# Shaping a minibinder against heptaprenyl pyrophosphate synthase subunit A

The binder covers a mostly helical surface of heptaprenyl pyrophosphate synthase subunit A from Macrococcus, where nonpolar side chains lie among charged ones and a few loops border the helices. It is a 77-residue minibinder that meets this surface chiefly with its first and third helices. All structures and outcomes described here are computed predictions, and none has been checked by experiment.

Target sequence: MSFYERFLNDIDQLKKRYPFFEMIQVNQDILAQTKLLDLDDQTKCAILAIDTSMRMQDMVDDSNKDRYVLSTDLLSALFYRYLASPFQQTQYQVLTECVARQNELKQLYSQSNDPVVKEKIDNIFVTPFMA

Starting binder sequence: MEISEERAEFFFEILASVLIDLYEEGDVNPSREELEDIFDEVIEELKKENGLDEEYVKEMREVAKFLIDHIMKNRFI

Folding the sequences together gives this model.
Amino acid sequence: MSFYERFLNDIDQLKKRYPFFEMIQVNQDILAQTKLLDLDDQTKCAILAIDTSMRMQDMVDDSNKDRYVLSTDLLSALFYRYLASPFQQTQYQVLTECVARQNELKQLYSQSNDPVVKEKIDNIFVTPFMA
Amino acid sequence: MEISEERAEFFFEILASVLIDLYEEGDVNPSREELEDIFDEVIEELKKENGLDEEYVKEMREVAKFLIDHIMKNRFI
Repeated sequence: MSFYERFLNDIDQLKKRYPFFEMIQVNQDILAQTKLLDLDDQTKCAILAIDTSMRMQDMVDDSNKDRYVLSTDLLSALFYRYLASPFQQTQYQVLTECVARQNELKQLYSQSNDPVVKEKIDNIFVTPFMA
Repeated sequence: MEISEERAEFFFEILASVLIDLYEEGDVNPSREELEDIFDEVIEELKKENGLDEEYVKEMREVAKFLIDHIMKNRFI
């Protein structure tokens, strides 16, 4: 079973168990890049969870707020759970720093509309692992 | 901070339970302090039900605060 099949199975279980939970489609460019990384499957699943969570947070509006806010929280918890089995301290630190950096870059992007900044935002969770 | 698989599974179940309660109540934006209080209450109940020692409970509270901090950074920056 590929890491992506594992991830989608886990998402399907969350959809069945938690009435609020929904998720947008995984970004296909991030999925393709993640497949190529020299990382274990649980770290790859963690990348998909946090990348999707952060993208959904940008989509929150009055029509989806009750579900999206809670769903992104659950995806963040799933990200944490993936990195605990076994505990991947380095990957955890790198990826949580990426969250902070992405938020800084989003602030810069809102002021500049610089496409280089946009590219950094879009790839933030895979960039640290590229050789 | 070191995370075990058992602690991660435990915190996932606690968080999921809290999120269900928020959804059913219709108030999905609790303050950080409200989340911390909810987690503390759940942890205290589990301590009593399972006879957990204070050192273990202290570690669980620290990990819960770290998880809440991570979630709150994602939700409310």

Each variant is made from the working design, meaning the best design so far, and is compared with it. All changes are in the binder.

1. The predicted affinity of L22I+R75K is compromised. In the starting design, Leu22 of helix 1 rests on the target's Leu70, while Arg75 of helix 3 lies against the target's Val69 and forms a salt bridge with its Asp73. The variant cannot be placed reliably on the target. Both changes look conservative, but isoleucine branches closer to the backbone than leucine, and lysine lacks arginine's broad guanidinium group. Either difference could matter, and the starting design is kept.

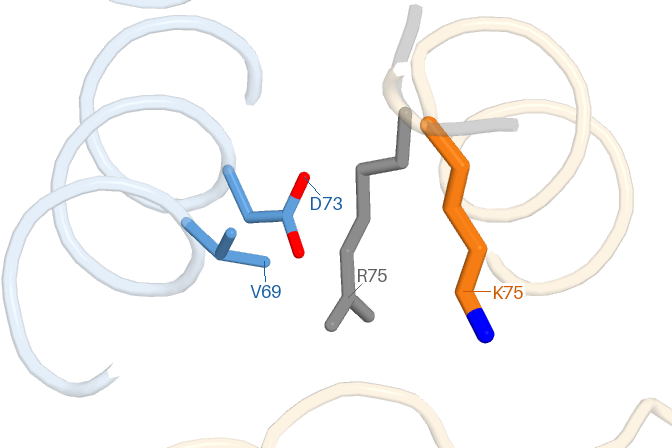
R75K beside target Val69 and Asp73, with the old side chain in gray, the new one in orange and target residues in blue. Here and below, any dashes link polar atoms that lie close in one sampled model; the text counts only contacts that most of the models share.

2. With I3F+M72L, modelled binding holds steady against the working design. Ile3, in the N-terminal loop, touches the target's Tyr80, Ala84 and Phe87; Phe3 keeps the two aromatic partners but leaves the alanine. Position 72 in helix 3 has no lasting contact as either residue. Binder Phe66 newly reaches target Tyr80, so the packing seems to be redistributed without net benefit. Neither change is kept.

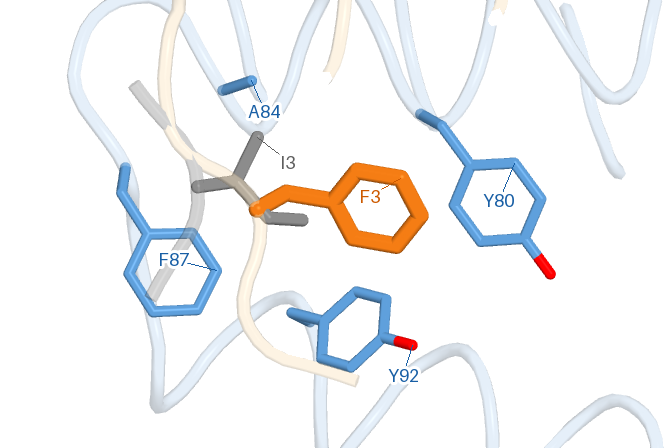
I3F with target Tyr80, Ala84, Phe87 and Tyr92.

3. Variant E13D+L19M has lower predicted affinity than the working design. Both positions lie in helix 1, where Glu13 pairs with the target's Arg17 and Leu19 nestles among its Phe20, Leu70, Asp73 and Leu74. No dependable complex emerges for the variant. Aspartate shortens the reach of the charge, and methionine replaces a compact branched group with a flexible chain. Their effects cannot be separated, and both are discarded.

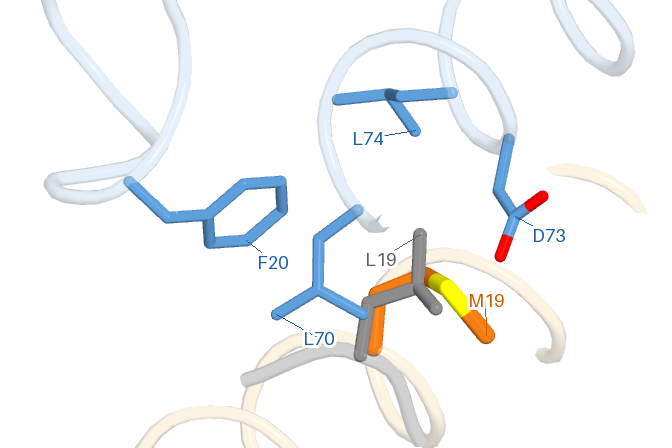
L19M among target Phe20, Leu70, Asp73 and Leu74.

4. On this prediction, N29D would make binding no different. Asn29, in the loop after helix 1, has no persistent partner. Asp29 forms a salt bridge with the target's Lys65, which binder Val28 now also touches. An ion pair between loops may gain little because both charges are already well solvated by water. The working design keeps Asn29.

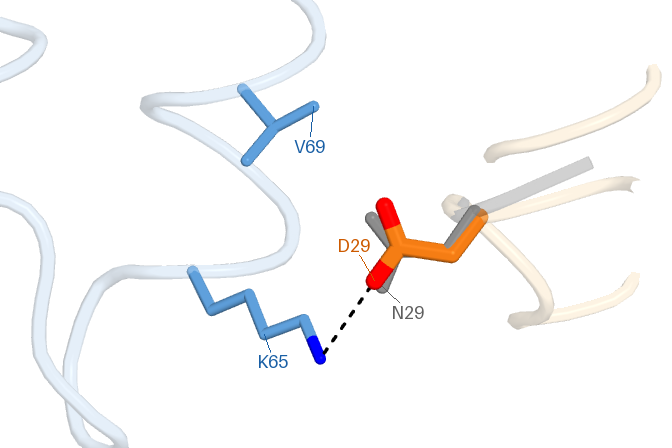
N29D near target Lys65 and Val69.

5. The I3F+L15M+I20N+N74R variant is expected to associate with the target more readily than the working design. The most visible difference is in helix 3. Asn74 only grazes the target's Gln57, whereas the longer Arg74 lies against target Thr72 and hydrogen-bonds to its backbone and to the neighboring Ser53 and Ser76. Binder His70 also comes to rest on target Tyr80.

In helix 1, Met15 keeps leucine's contact with target Ala77, while Asn20 gives up isoleucine's packing on target Tyr18. Phe3 only brushes the target. Binder Glu5 loses a hydrogen bond to target Ser85, and binder Phe12 leaves target Tyr18. The arginine is a tempting explanation, but this variant isolates none of its changes. All four enter the working design.

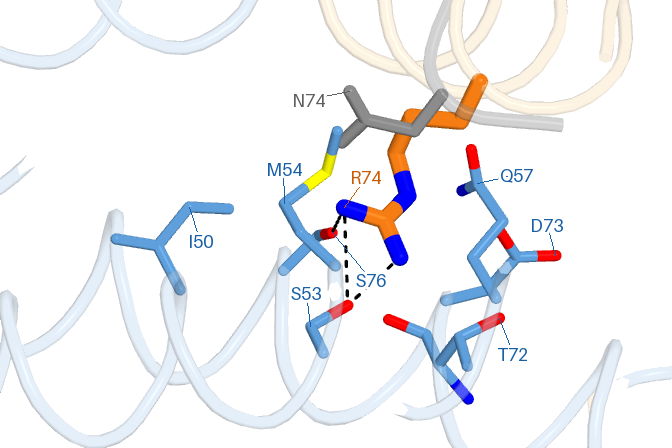
N74R with target Ser53, Gln57, Thr72, Asp73 and Ser76.

6. The predicted affinity of E5Y is unaltered. Glu5, near the start of helix 1, touches the target's Ser85, and tyrosine does the same without finding another partner. This edge of the interface apparently offers little for an aromatic ring to bury against. Glu5 stays.

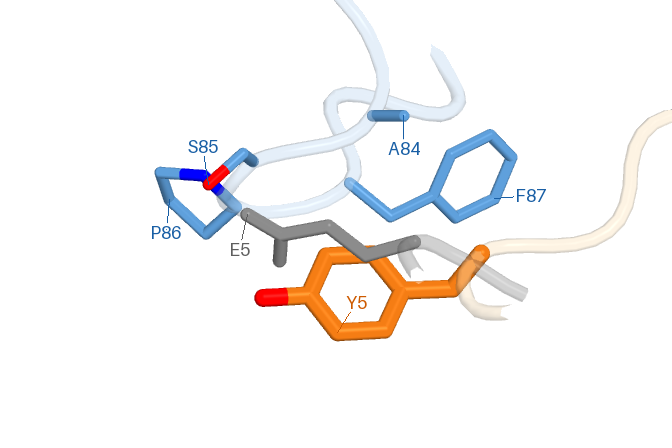
E5Y near target Ala84, Ser85, Pro86 and Phe87, with the old binder laid onto the new pose.

7. With M1Q+M15T+A16K+Y23E, modelled binding deteriorates sharply against the working design. Met1 at the terminus only skims the target's Phe87, but the other positions lie along the contact face of helix 1. Met15 meets target Ala77, Ala16 meets target Tyr18, and Tyr23 covers the target's Pro19, Phe20 and Leu70 while hydrogen-bonding to its Arg67. The variant has no trustworthy bound structure. Putting polar and charged groups against this largely nonpolar strip is a plausible cause, although no single change can be blamed. None is kept.

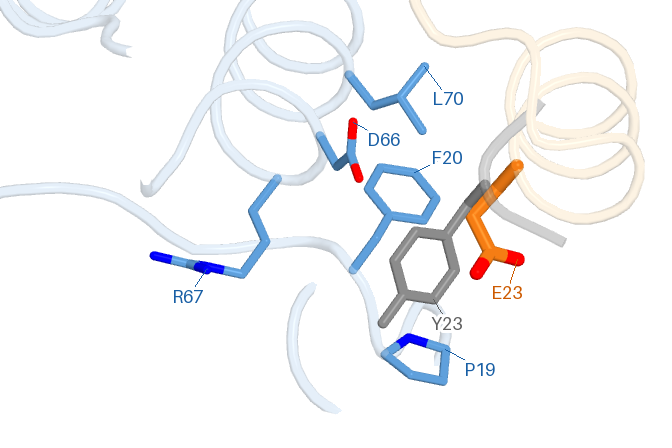
Y23E with target Pro19, Phe20, Asp66, Arg67 and Leu70.

8. Variant R74N has a predicted affinity similar to that of the working design. Restoring asparagine in helix 3 removes Arg74's contacts with the target's Ser53, Thr72 and Ser76, while binder Arg75 gains packing on target Asp73. This reversal shows that the arginine is not needed to hold the gain of variant 5. Its hydrogen bonds may only repay the cost of taking a charged group out of water. With no advantage to the reversal, Arg74 remains.

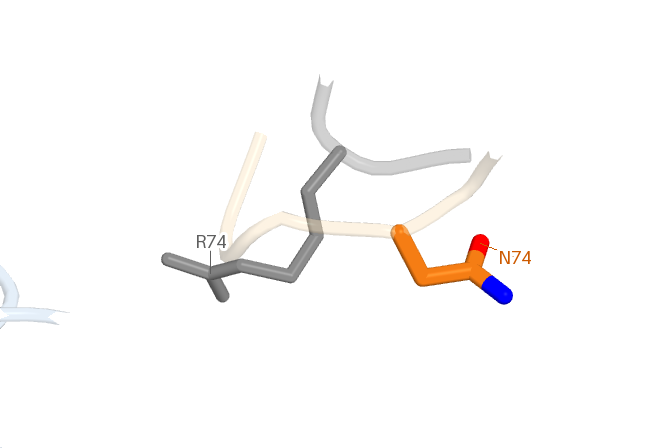
R74N, with the old binder laid onto the new pose and no target residue close enough to be drawn.

9. On this prediction, E5D+E9L+F12W+F66P would make binding much weaker. In helix 1, Glu5 touches target Ser85, Glu9 pairs with target Arg81, and Phe12 fills a patch formed by the target's Leu14, Leu74, Ala77, Leu78 and Arg81. Phe66 in helix 3 lightly touches target Tyr80 and Tyr92. No credible placement is found for the variant. Leucine cannot form the salt bridge, tryptophan may overfill the patch, and proline, lacking a backbone amide hydrogen, may break helix 3. All four changes are dropped.

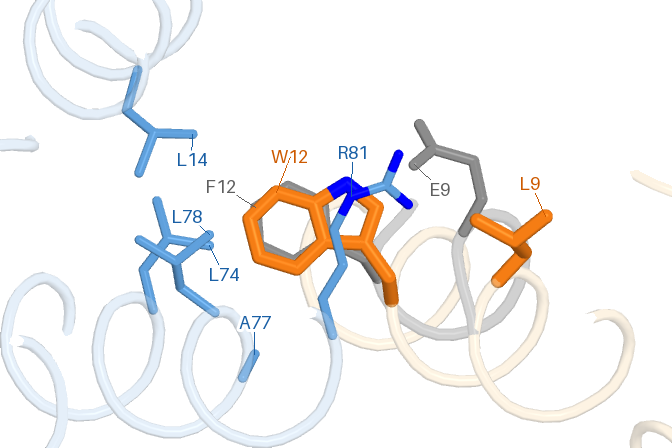
F12W and E9L with target Leu14, Leu74, Ala77, Leu78 and Arg81.

10. The E2D variant is expected to associate about as readily as the working design. Glu2 in the N-terminal loop rests on the target's Phe87, which the shorter aspartate hardly reaches. At the other terminus, binder Ile77 picks up target Asn103. These peripheral contacts seem to count for little, and Glu2 is retained.

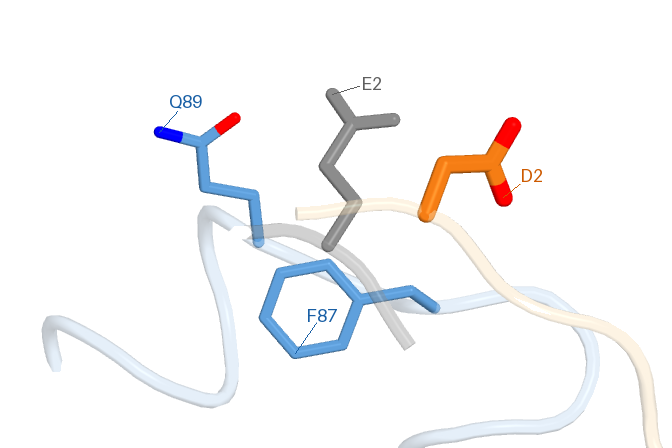
E2D near target Phe87 and Gln89.

11. The predicted affinity of N20G+V28I is unaltered. Asn20 in helix 1 makes only glancing contact, so glycine has little to lose. In the following loop, Val28 touches the target's Asp66 and Leu70, and the larger isoleucine adds its Lys65 and Val69. Binder Leu19, however, loses target Leu70. The gains and losses may offset each other, and the working design stands.

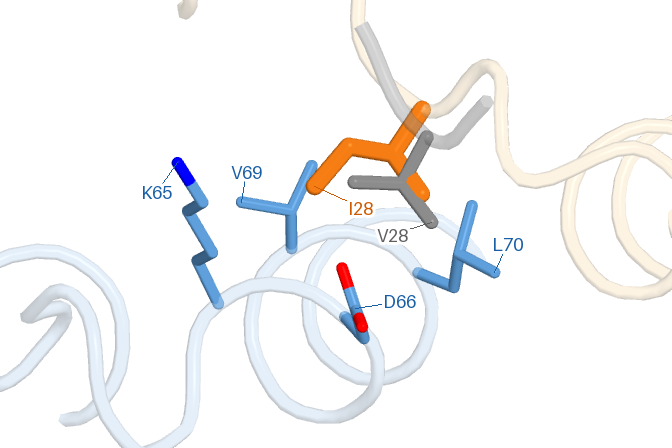
V28I with target Lys65, Asp66, Val69 and Leu70.

12. With E9Q, modelled binding holds steady against the working design. The salt bridge from Glu9 in helix 1 to the target's Arg81 becomes a hydrogen bond from glutamine. A neutral polar group of the same length thus appears to serve as well as the charge. Glu9 is kept.

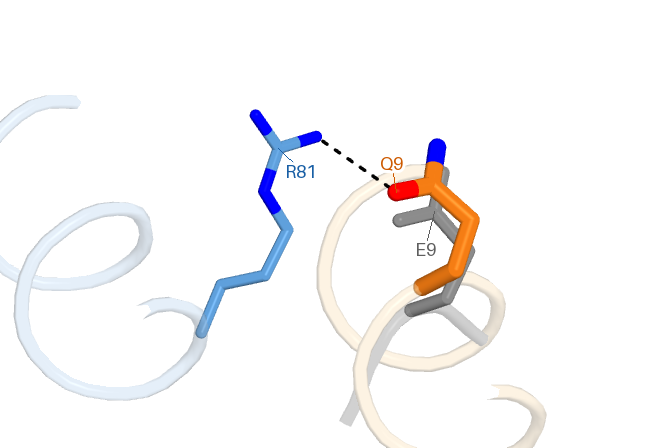
E9Q facing target Arg81.

13. Variant F12Y+A16G has a predicted affinity similar to that of the working design. In helix 1, Tyr12 keeps phenylalanine's contacts with the target's Leu14, Ala77, Leu78 and Arg81, but not its Leu74. Gly16 lacks the methyl group that rests on target Tyr18, and binder Tyr23 loses its hydrogen bond to target Arg67. Preserving the six-membered ring at position 12 probably preserves most of the useful packing. Neither change is adopted.

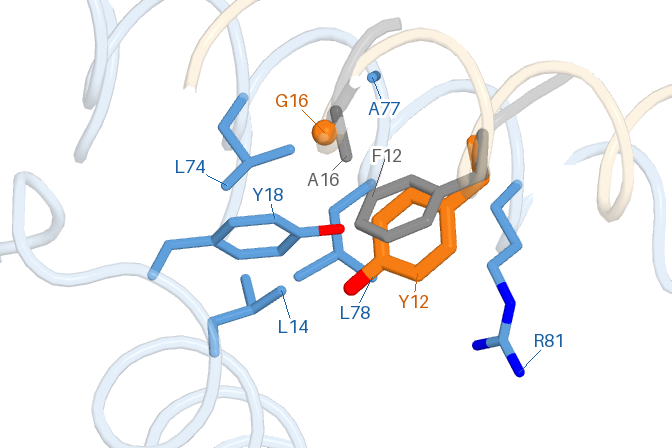
F12Y and A16G with target Leu14, Tyr18, Leu74, Ala77, Leu78 and Arg81.

14. On this prediction, V28R+H70F would make binding stronger. His70 in helix 3 touches only the target's Tyr80, whereas Phe70 settles among its Ile50, Ser76, Phe79, Thr96 and Val99. This largely nonpolar pocket should suit a phenyl ring better than a polar imidazole. In the loop, Arg28 gives up valine's contact with target Leu70 but forms a salt bridge with target Asp66. Binder Pro30 takes over Leu70 of the target as binder Leu19 leaves it, and binder Arg74 reaches target Val99. Either change could contribute, and both are carried forward.

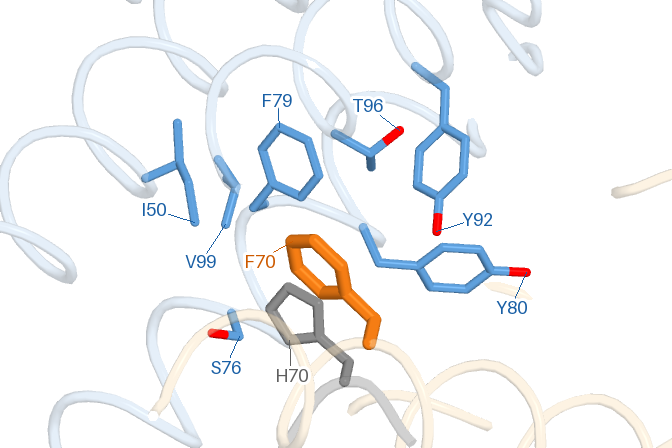
H70F with target Ile50, Ser76, Phe79, Tyr80, Thr96 and Val99.

15. The F11L variant is expected to associate more readily than the working design. Phe11 in helix 1 has no stable contact, but the smaller leucine packs against the target's Tyr80. Meanwhile, the salt bridges from binder Glu13 to target Arg17 and from binder Arg28 to target Asp66 disappear, as does the contact of binder Met15 with target Ala77. A better nonpolar fit beside the tyrosine may outweigh these losses. Leu11 joins the working design.

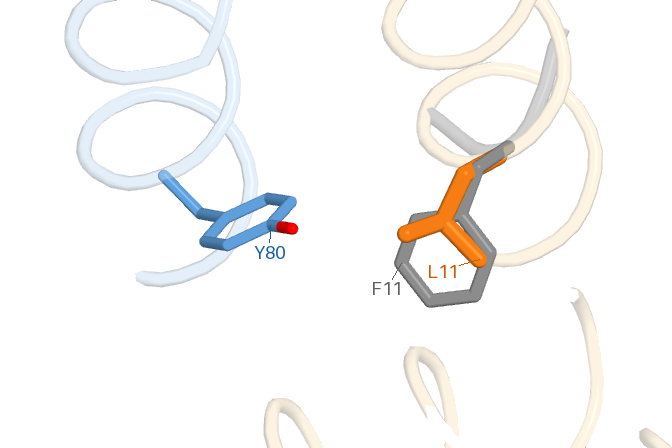
F11L beside target Tyr80.

16. The predicted affinity of A16V+L19W+Y23M+N29M is severely compromised. Ala16, Leu19 and Tyr23 occupy successive turns of helix 1 and together cover the target's Tyr18, Pro19, Phe20, Leu70, Asp73 and Leu74. Asn29 in the loop now touches target Val69. The variant yields no reliable complex. Every new side chain is hydrophobic, which suggests that shape matters as well: valine and tryptophan add bulk, while methionine removes the ring at position 23. The changes are all set aside.

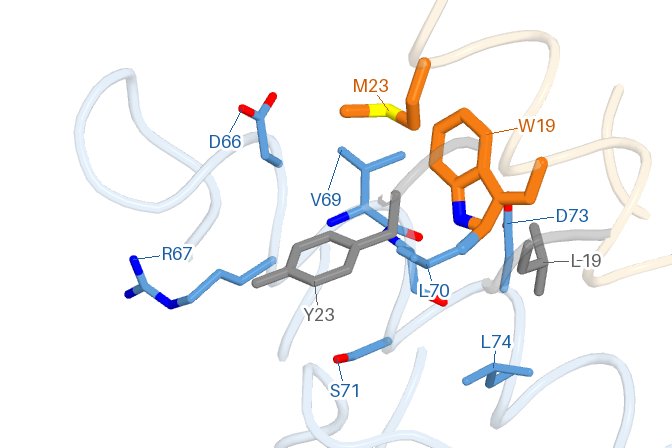
L19W and Y23M with target Asp66, Arg67, Val69, Leu70, Asp73 and Leu74.

17. With I77Q, modelled binding improves over the working design. Neither isoleucine nor glutamine at the binder's C-terminus holds a steady contact with the target, so the contacts do not explain the gain. A polar residue may simply suit an exposed chain end. Gln77 is carried forward.

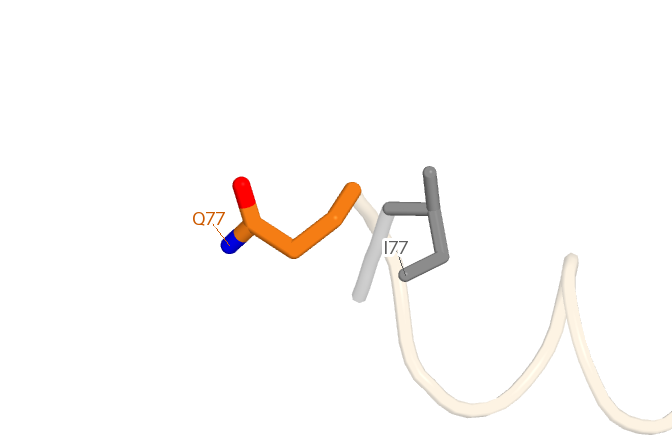
I77Q, with no target residue close enough to be drawn.

18. Variant R28I has lower predicted affinity than the working design. Arg28 in the loop lies against the target's Asp66, and isoleucine touches both that residue and target Lys65. Binder Phe3 and Met15 regain some packing, but binder Leu11 loses target Tyr80, binder Asn29 loses target Val69, and binder Arg74 loses a backbone hydrogen bond to target Asn103. Arginine may complement the acidic neighbor even without a steady salt bridge, or help seat the whole binder. Arg28 stays.

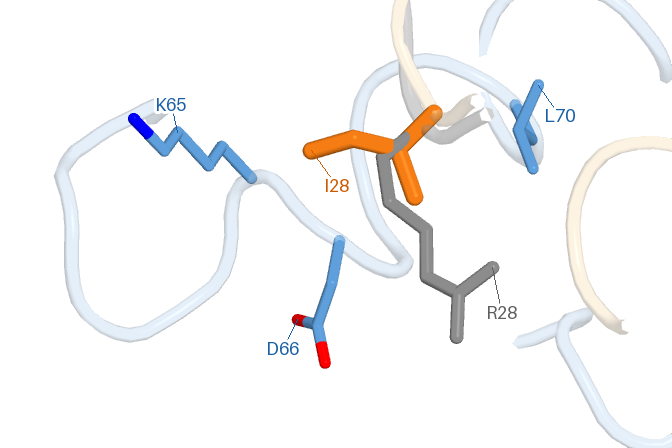
R28I with target Lys65, Asp66 and Leu70.

19. On this prediction, R28K+R74E+R75A+F76L would make binding much weaker. Lys28 in the loop forms a salt bridge with target Asp66, but the end of helix 3 loses its hold. By now Arg74 packs on the target's Ile50, Met54, Thr72 and Val99 and hydrogen-bonds to nearby polar groups, and both it and Arg75 pair with target Asp73. Neither Glu74 nor Ala75 keeps a steady contact. In the tail, Leu76 trades phenylalanine's packing on target Asn103 and Gln107 for target Val99 and a backbone hydrogen bond to target Asn103. Binder Leu11, Asn29 and Pro30 also lose their contacts.

Since asparagine is tolerated at position 74 in variant 8, the harm may come from placing a negative charge near the target's aspartate while also removing Arg75. No change is isolated, and none is kept.

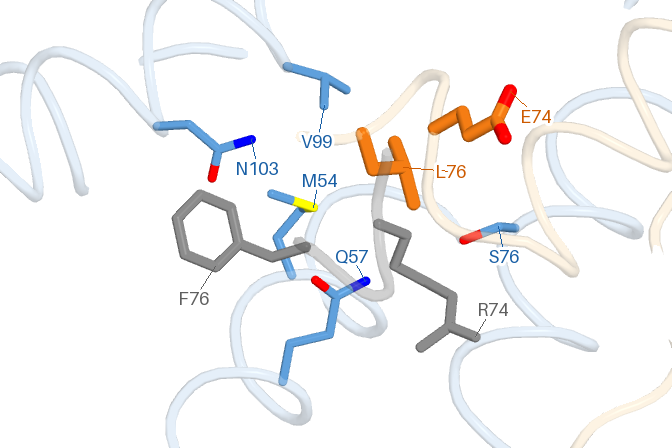
R74E and F76L with target Met54, Gln57, Ser76, Val99 and Asn103, with the old binder laid onto the new pose.

The best design overall is variant 17, which carries I3F+F11L+L15M+I20N+V28R+H70F+N74R+I77Q. Its interface is modelled with confidence, and it is predicted to bind far better than the starting design.

Final binder sequence: MEFSEERAEFLFEIMASVLNDLYEEGDRNPSREELEDIFDEVIEELKKENGLDEEYVKEMREVAKFLIDFIMKRRFQ

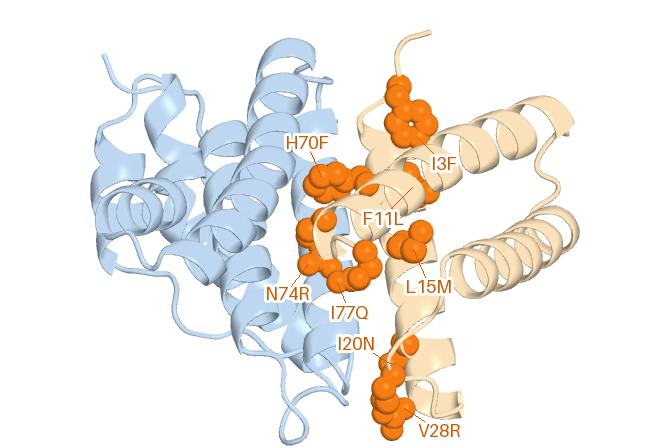
The whole final complex, with the target in pale blue, the binder in pale orange and side chains that differ from the start as orange spheres.

The predictions favor closely fitted nonpolar side chains on both contact helices. In helix 1, this means leucine at position 11 against target Tyr80, phenylalanine or perhaps tyrosine at 12 beside target Leu14 and Leu78, a small residue at 16, and Leu19 and Tyr23 around target Phe20. In helix 3, binder Val63, Phe66 and Leu67 also surround target Tyr80, while phenylalanine at 70 occupies the pocket by target Ile50, Phe79 and Val99.

Near the target's acidic residues, the predictions favor arginine: over isoleucine at position 28 beside Asp66, and more tentatively at 74 and 75 beside Asp73. They also prefer glutamine to isoleucine at the C-terminus, and are fairly indifferent to the single changes tried at positions 2, 5, 9 and 29, even one that adds a salt bridge. The features to avoid are charge or extra bulk at positions 16, 19 and 23, tryptophan at 12, proline within helix 3, and an acidic residue at 74 with no arginine at 75. Each of these cautions is an inference from variants with several changes.